Researcher: The target is a ClpX-type ZB domain-containing protein: MMHRSGIDDNNVQPEDILCDFCGNTAWANDVPCVEGHQGSIICGNCLSVAYCELVLAKEGEPTEEKCRMCLENREEPVWNGAIEPIASICRRCTKQSSAVLNKSKQWDWSKPTA

The starting antibody Fv, numbered sequentially along each chain, is: VH: EVQLVQSGAEVKKPGASVKVSCKASGYTFTKYKMYWVRQAPGQGLEWIGEIYPKSGTTNFNEKFKSRATLTVDTSTSTAYLELSSLRSEDTAVYYCARFQFRSYWGQGTLVTVSS VL: DIQMTQSPSSLSASVGDRVTITCKASQNIALVLAWFQQKPGKAPKGLIRSAFLLQSGVPSRFSGSGSGTDFTLTISSLQPEDFATYYCQQYLSRPRTFGQGTKVEIK

Modeller: However plausible they seem, the structures and binding effects discussed here are all computed, not measured.

Researcher: Writing H: and L: for the binder's heavy and light chains, and no prefix for the target, what does H:Y32N do?

Modeller: Predicted binding is essentially unchanged. The CDR-H1 tyrosine only grazes P62, and the asparagine only grazes E61. H:Q100 gains a hydrogen bond to E59 and H:F101 packs against N80, without net benefit. The starting design remains the template, the best design so far, on which each variant is built.

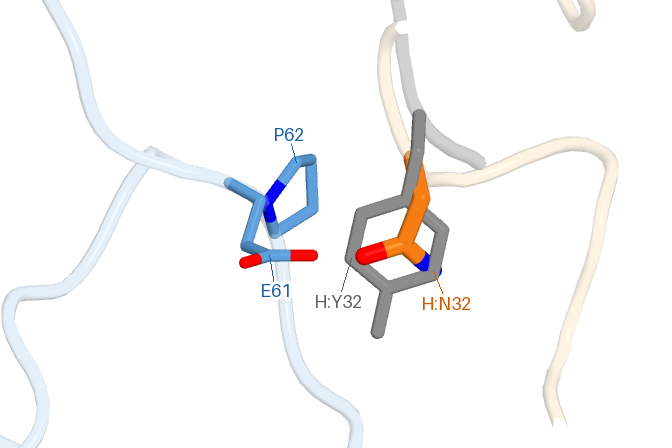
H:Y32N is shown with the old side chain in gray, the new one in orange, and target residues E61 and P62 in blue. Here and below, any dashes link polar atoms that lie close in one sampled model; the discussion ignores those that don't recur across predictions.

Researcher: What about H:Q100G + L:R94P?

Modeller: Predicted affinity rises, and this becomes the template. In CDR-H3, glycine gives up most of glutamine's packing against E61, while neighbouring H:F101 gains contact with N80. In CDR-L3, proline drops arginine's marginal contact with E59. Flexible glycine and rigid proline may help their loops settle, but neither can be credited separately.

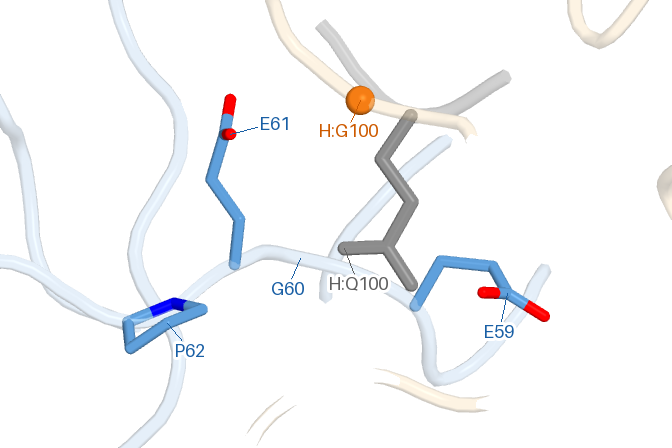
H:Q100G is shown with target residues E59, G60, E61 and P62.

Researcher: How does H:Y32N behave on this template?

Modeller: Here it is expected to hurt. Both tyrosine and asparagine now rest against P62, and the variant adds a salt bridge from H:R98 to E61, so the contacts do not explain the decline.

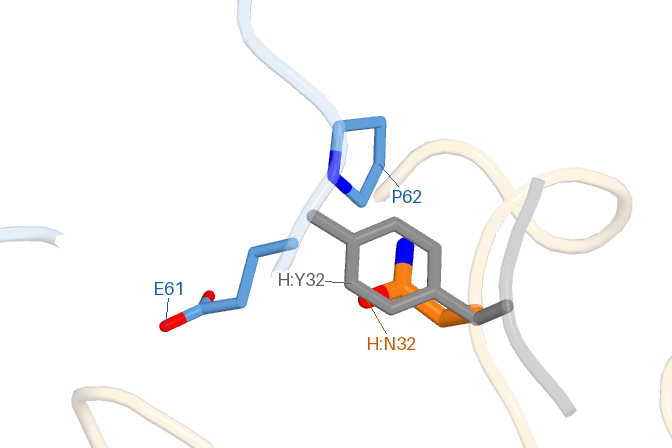
H:Y32N appears beside target residues E61 and P62.

Researcher: And H:F101K + L:S93E + L:R96W?

Modeller: That variant is a poorer predicted binder. Lysine keeps the backbone hydrogen bond to E61 and contact with N80 and I86, while packing against E61 instead of G81. In CDR-L3, position L:93 has no lasting target contact either way, and tryptophan loses arginine's salt bridge with E59. Making that loop more negative near an acidic surface may be costly, though this variant cannot separate the replacements.

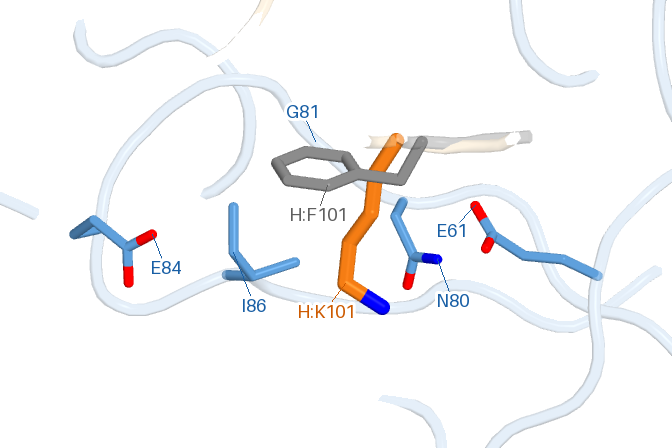
H:F101K is drawn with target residues E61, N80, G81 and I86.

Researcher: What happens with L:N28Y?

Modeller: Predicted binding is weaker. The CDR-L1 asparagine hydrogen-bonds to the backbone of T113 and lies against A114, at the end of the target chain. Tyrosine holds neither contact. L:L31 also loses its packing with S48 and C52, as does H:F101 with N80.

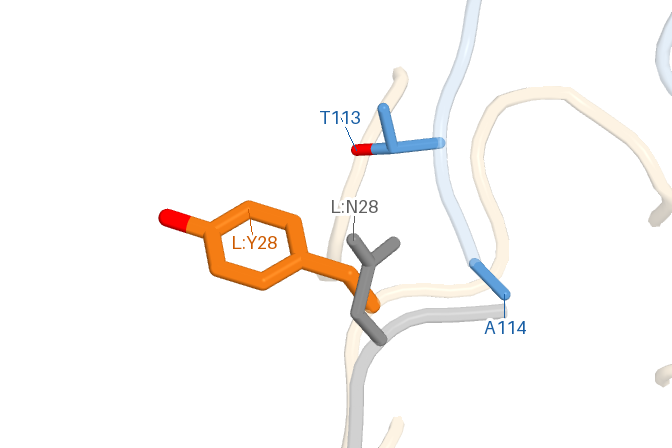
L:N28Y is shown with target residues T113 and A114.

Researcher: And L:N28I at the same position?

Modeller: It too is predicted to be harmful. Isoleucine still meets A114, but its hydrocarbon side chain cannot hydrogen-bond to T113. Both replacements lose that bond, which suggests that asparagine's amide supplies something packing alone does not.

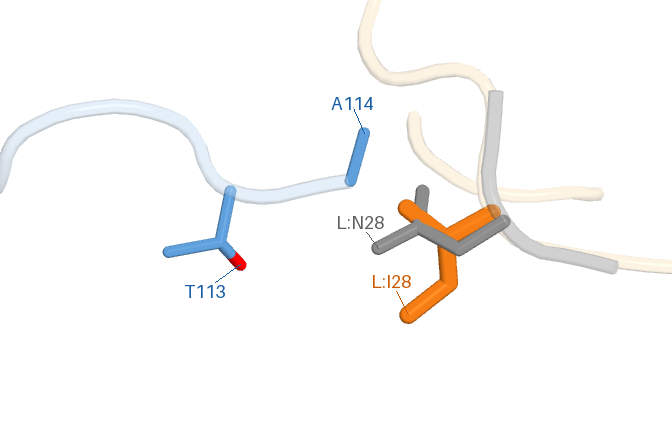
L:N28I appears alongside target residues T113 and A114.

Researcher: What does H:F101A do?

Modeller: It is predicted to be harmless, with no gain either, so the template stays. Alanine loses the ring's contacts with N80, G81 and I86 but keeps the backbone hydrogen bond to E61, and H:Y52 gains a hydrogen bond to E59. The ring may contribute little, or the new bond may offset its loss.

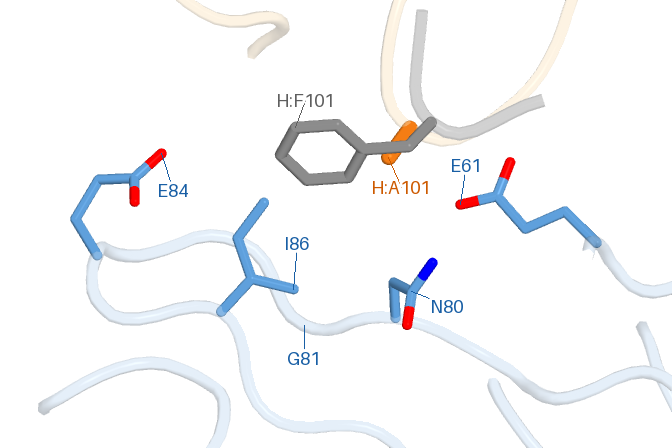
H:F101A is shown with target residues E61, N80, G81 and I86.

Researcher: How about H:K31Y + H:G100E?

Modeller: Predicted affinity falls sharply, and the binder shifts on the target. In CDR-H1, lysine's salt bridge with E64 and packing against P62 give way to a backbone hydrogen bond with N80 and contact with I86. The glutamate only brushes V49, E53 and W79. H:F101 loses its hold on E61, N80 and I86, although L:R49 gains a salt bridge with E53. Removing a positive charge and adding a negative one plausibly suits this glutamate-rich surface badly.

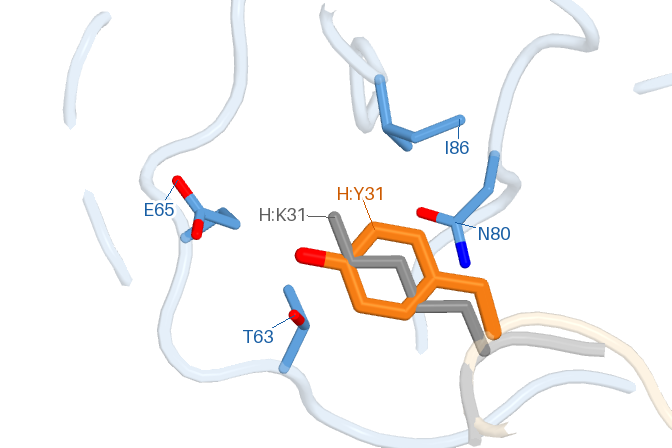
H:K31Y is shown with target residues T63, E65, N80 and I86, with the old binder laid onto the new pose.

Researcher: What comes of L:V32P + L:S50Q + L:F52Y?

Modeller: This is a far poorer predicted binder, and it cannot be placed reliably on the target. In the template, all three positions meet a target helix: L:V32 sits against C52 and A57, L:S50 touches V49 and hydrogen-bonds to E53, and L:F52 leans on V49. Proline could distort CDR-L1, or glutamine could crowd the helix from CDR-L2, but there are no dependable new contacts to judge by.

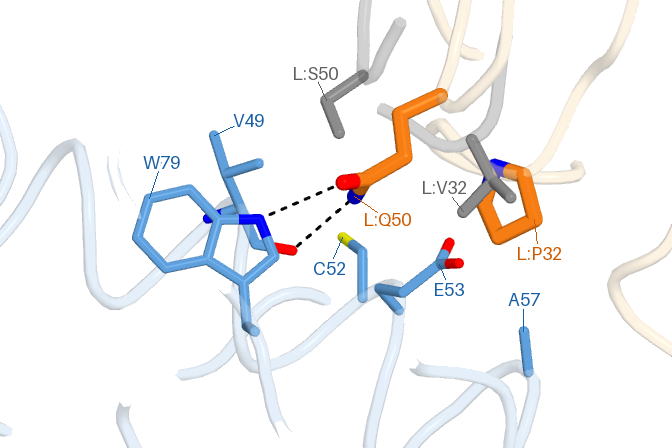
L:S50Q and L:V32P are drawn with target residues V49, C52, E53, A57 and W79.

Researcher: And H:F101Y + L:R49Y + L:L92Q?

Modeller: Predicted binding is much weaker, again with no trustworthy placement. In the template, H:F101 engages E61, N80, G81 and I86, framework residue L:R49 hydrogen-bonds to the backbone of N80 and G81, and L:L92 packs against L56 and A57. Disturbing several patches at once may be too much, but the blame cannot be divided.

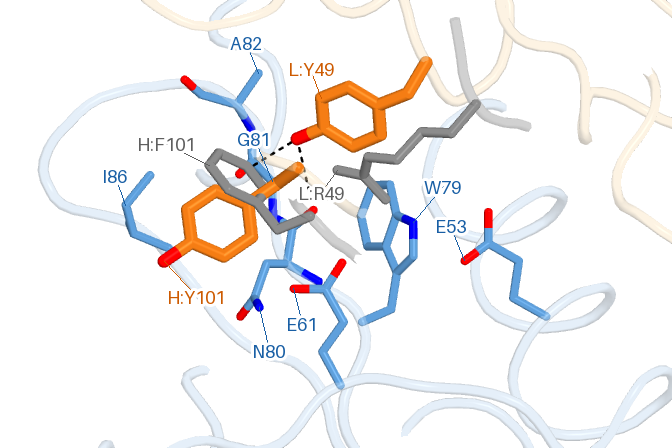
H:F101Y and L:R49Y are shown with target residues including E53, E61, N80 and G81.

Researcher: What does L:L92P do alone?

Modeller: It is expected to hurt. The CDR-L3 leucine makes nonpolar contact with L56 and A57, whereas proline just skims A57. L:V32 gains packing against E53, apparently too little to compensate. The position probably needs leucine's hydrophobic reach, though proline may also strain the loop.

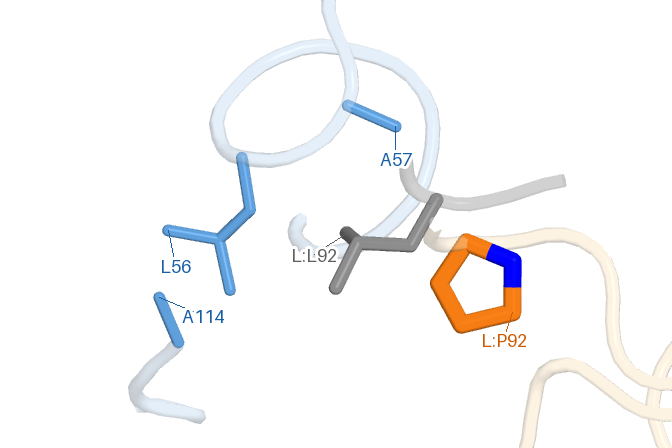
L:L92P appears with target residues L56, A57 and A114.

Researcher: What about H:F101K by itself?

Modeller: Predicted binding is stronger, and the lysine joins the template. It keeps the backbone hydrogen bond to E61, packs against E61 and N80, and gives up I86. It also hydrogen-bonds to the backbone of N80 and G81, where an ammonium group can donate bonds that a phenyl ring cannot. L:R49 releases those two residues and forms a salt bridge with E53, H:Y35 gains a hydrogen bond to E59, and L:L31 leaves S48. The earlier decline with this lysine therefore points to L:S93E, L:R96W or both.

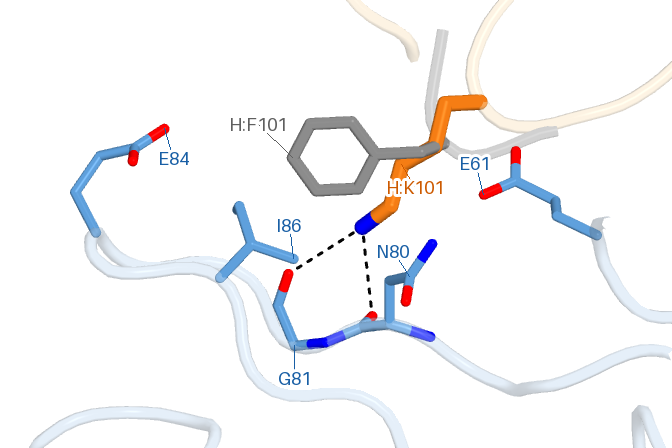
H:F101K is shown among target residues E61, N80, G81, E84 and I86.

Researcher: How does H:K31N + L:V32L + L:Q55D fare?

Modeller: Predicted affinity falls. Asparagine stays against P62 but loses the salt bridge with E64. Leucine keeps valine's contacts with C52 and A57 and adds E53. Position L:55 in CDR-L2 makes no stable target contact before or after, while L:R49 loses its salt bridge with E53. The lost charge pairs are a plausible cause, although no replacement is isolated.

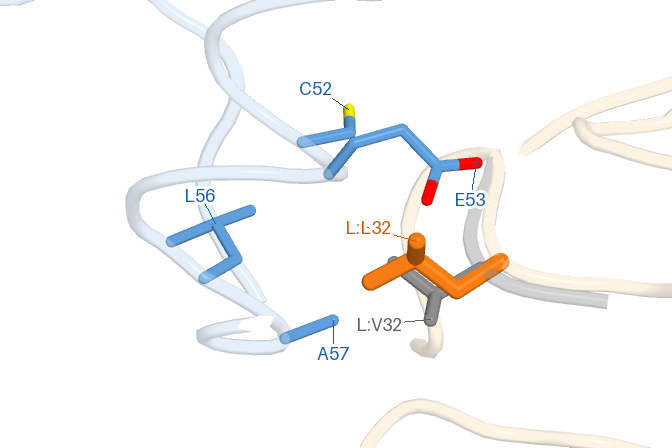
L:V32L is drawn with target residues C52, E53, L56 and A57.

Researcher: And H:K33S + L:F52H + L:L53P?

Modeller: The combination is predicted to be very harmful. Serine loses the CDR-H1 lysine's salt bridge with E59. In CDR-L2, histidine loses phenylalanine's contact with V49, and proline packs there where leucine only grazed V49 and W79. L:L31 trades V49 for S48, and L:Y91 stops packing against E53. Both the missing charge and a disturbed fit along the helix could contribute.

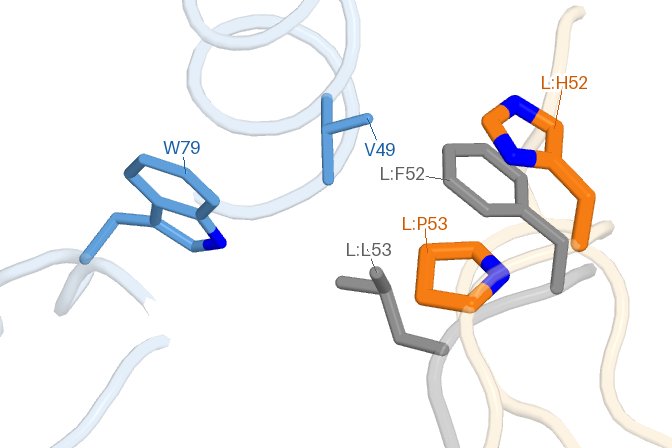
L:L53P and L:F52H are shown with target residues V49 and W79.

Researcher: What is the effect of H:K54L + L:L92G?

Modeller: Predicted binding is far weaker, and the binder changes position. The CDR-H2 lysine scarcely reaches E75, and leucine there makes no lasting contact. Glycine at L:92 loses this template's packing against L56 and A114, leaving a faint touch on A57. L:R49 takes back the N80 and G81 hydrogen bonds from H:K101, L:L53 settles against W79, and L:N28 loses its bond to T113. Given the proline result, losing L:L92 is the likelier cause.

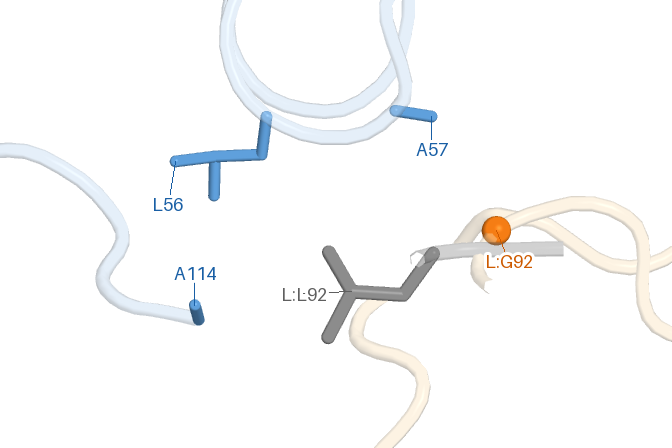
L:L92G appears beside target residues L56, A57 and A114.

Researcher: What about L:N28W + L:S50L + L:R96K?

Modeller: It is expected to hurt a great deal. Tryptophan lies along P112, T113 and A114 but lacks the hydrogen bond to T113. Leucine packs against C52 and E53 in place of serine's hydrogen bond to E53, and H:K101 loses its hold on N80 and G81. Lysine at L:96 forms a salt bridge with E59, which arginine only brushes in this template, and H:K33 bonds to the backbone of K58. Those gains apparently cannot replace the lost hydrogen bonds.

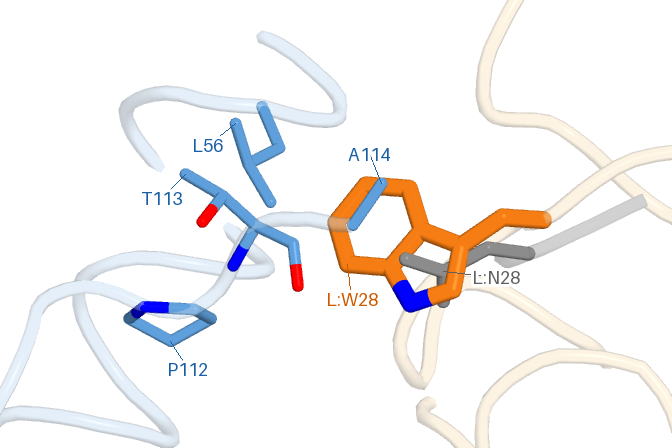
L:N28W is drawn with target residues L56, P112, T113 and A114.

Researcher: How about H:K33R + L:R49Q + L:F52V?

Modeller: Predicted affinity holds about level, and the template is kept. Arginine preserves the positive charge at H:33 and its salt bridge with E59. Glutamine loses L:R49's salt bridges with E53 and E59, retaining slight contact with E53. Valine hardly reaches V49, but L:L53 now packs there. Neither L:R49 nor L:F52 seems essential in this combination.

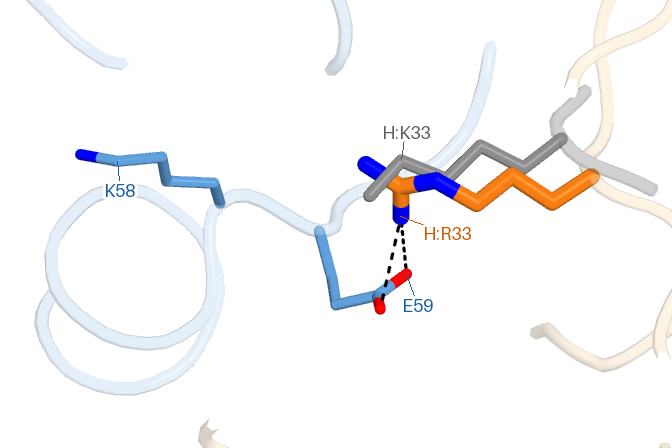
H:K33R is shown with target residues K58 and E59.

Researcher: And H:F99E + L:V32L + L:F52S?

Modeller: This is a better predicted binder, and it becomes the template. Position H:99 in CDR-H3 has no persistent target contact with either side chain. Leucine again adds E53 to the packing against C52 and A57, while serine gives up V49. H:Y35 loses its bond to E59, and H:K101 its packing against N80. Leucine may fit the helix more fully, but it also appears in a variant with weaker predicted binding, so the contacts do not settle the cause.

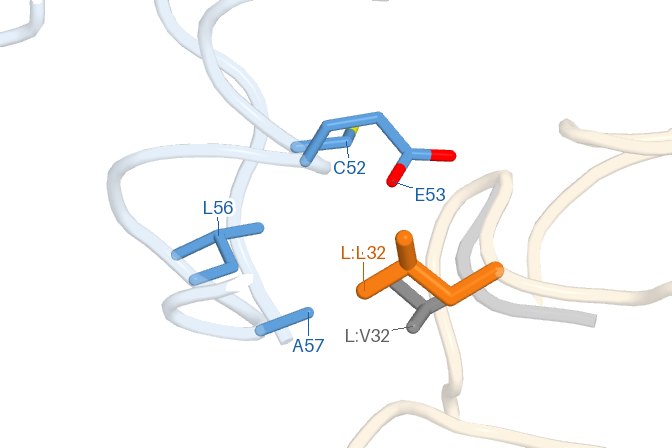
L:V32L appears with target residues C52, E53, L56 and A57.

Researcher: Which design is best overall?

Modeller: The one carrying H:F99E + H:Q100G + H:F101K + L:V32L + L:F52S + L:R94P. Its predicted binding is far stronger than the starting design's, and its interface is modelled with confidence. Its sequence is: VH: EVQLVQSGAEVKKPGASVKVSCKASGYTFTKYKMYWVRQAPGQGLEWIGEIYPKSGTTNFNEKFKSRATLTVDTSTSTAYLELSSLRSEDTAVYYCAREGKRSYWGQGTLVTVSS VL: DIQMTQSPSSLSASVGDRVTITCKASQNIALLLAWFQQKPGKAPKGLIRSASLLQSGVPSRFSGSGSGTDFTLTISSLQPEDFATYYCQQYLSPPRTFGQGTKVEIK

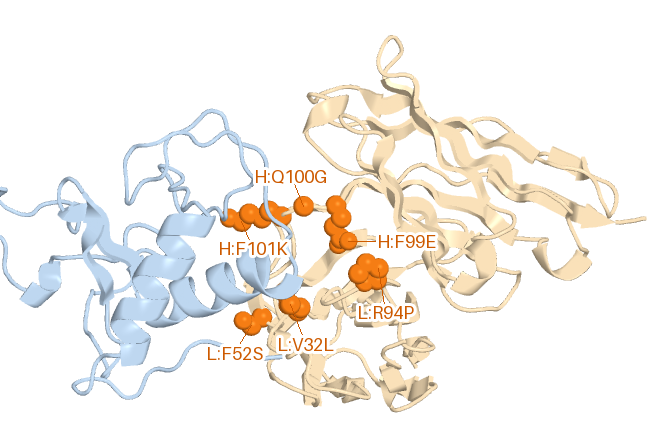
The whole final complex is shown with the target in pale blue, the binder in pale orange, and side chains that differ from the start as orange spheres.

Researcher: What does this target want from a binder?

Modeller: The predictions favor positive side chains facing its acidic loop: H:K31 at E64, and H:K33 and L:R96 at E59. The clearest single gain is lysine at H:101, which meets E61 and hydrogen-bonds to the backbone of N80 and G81. Along the helix, they favor aliphatic side chains at L:31, L:32 and L:92 against V49, C52, L56 and A57, with the hydroxyl-bearing L:S50 and L:Y91 bonding to E53. At the target's tail, they prefer the small amide of L:N28.

They argue against trading that amide for hydrophobic bulk or shortening L:L92. Less certainly, since the evidence comes from combined replacements, they also disfavor enlarging L:S50 or removing the positive charges that face E59 and E64.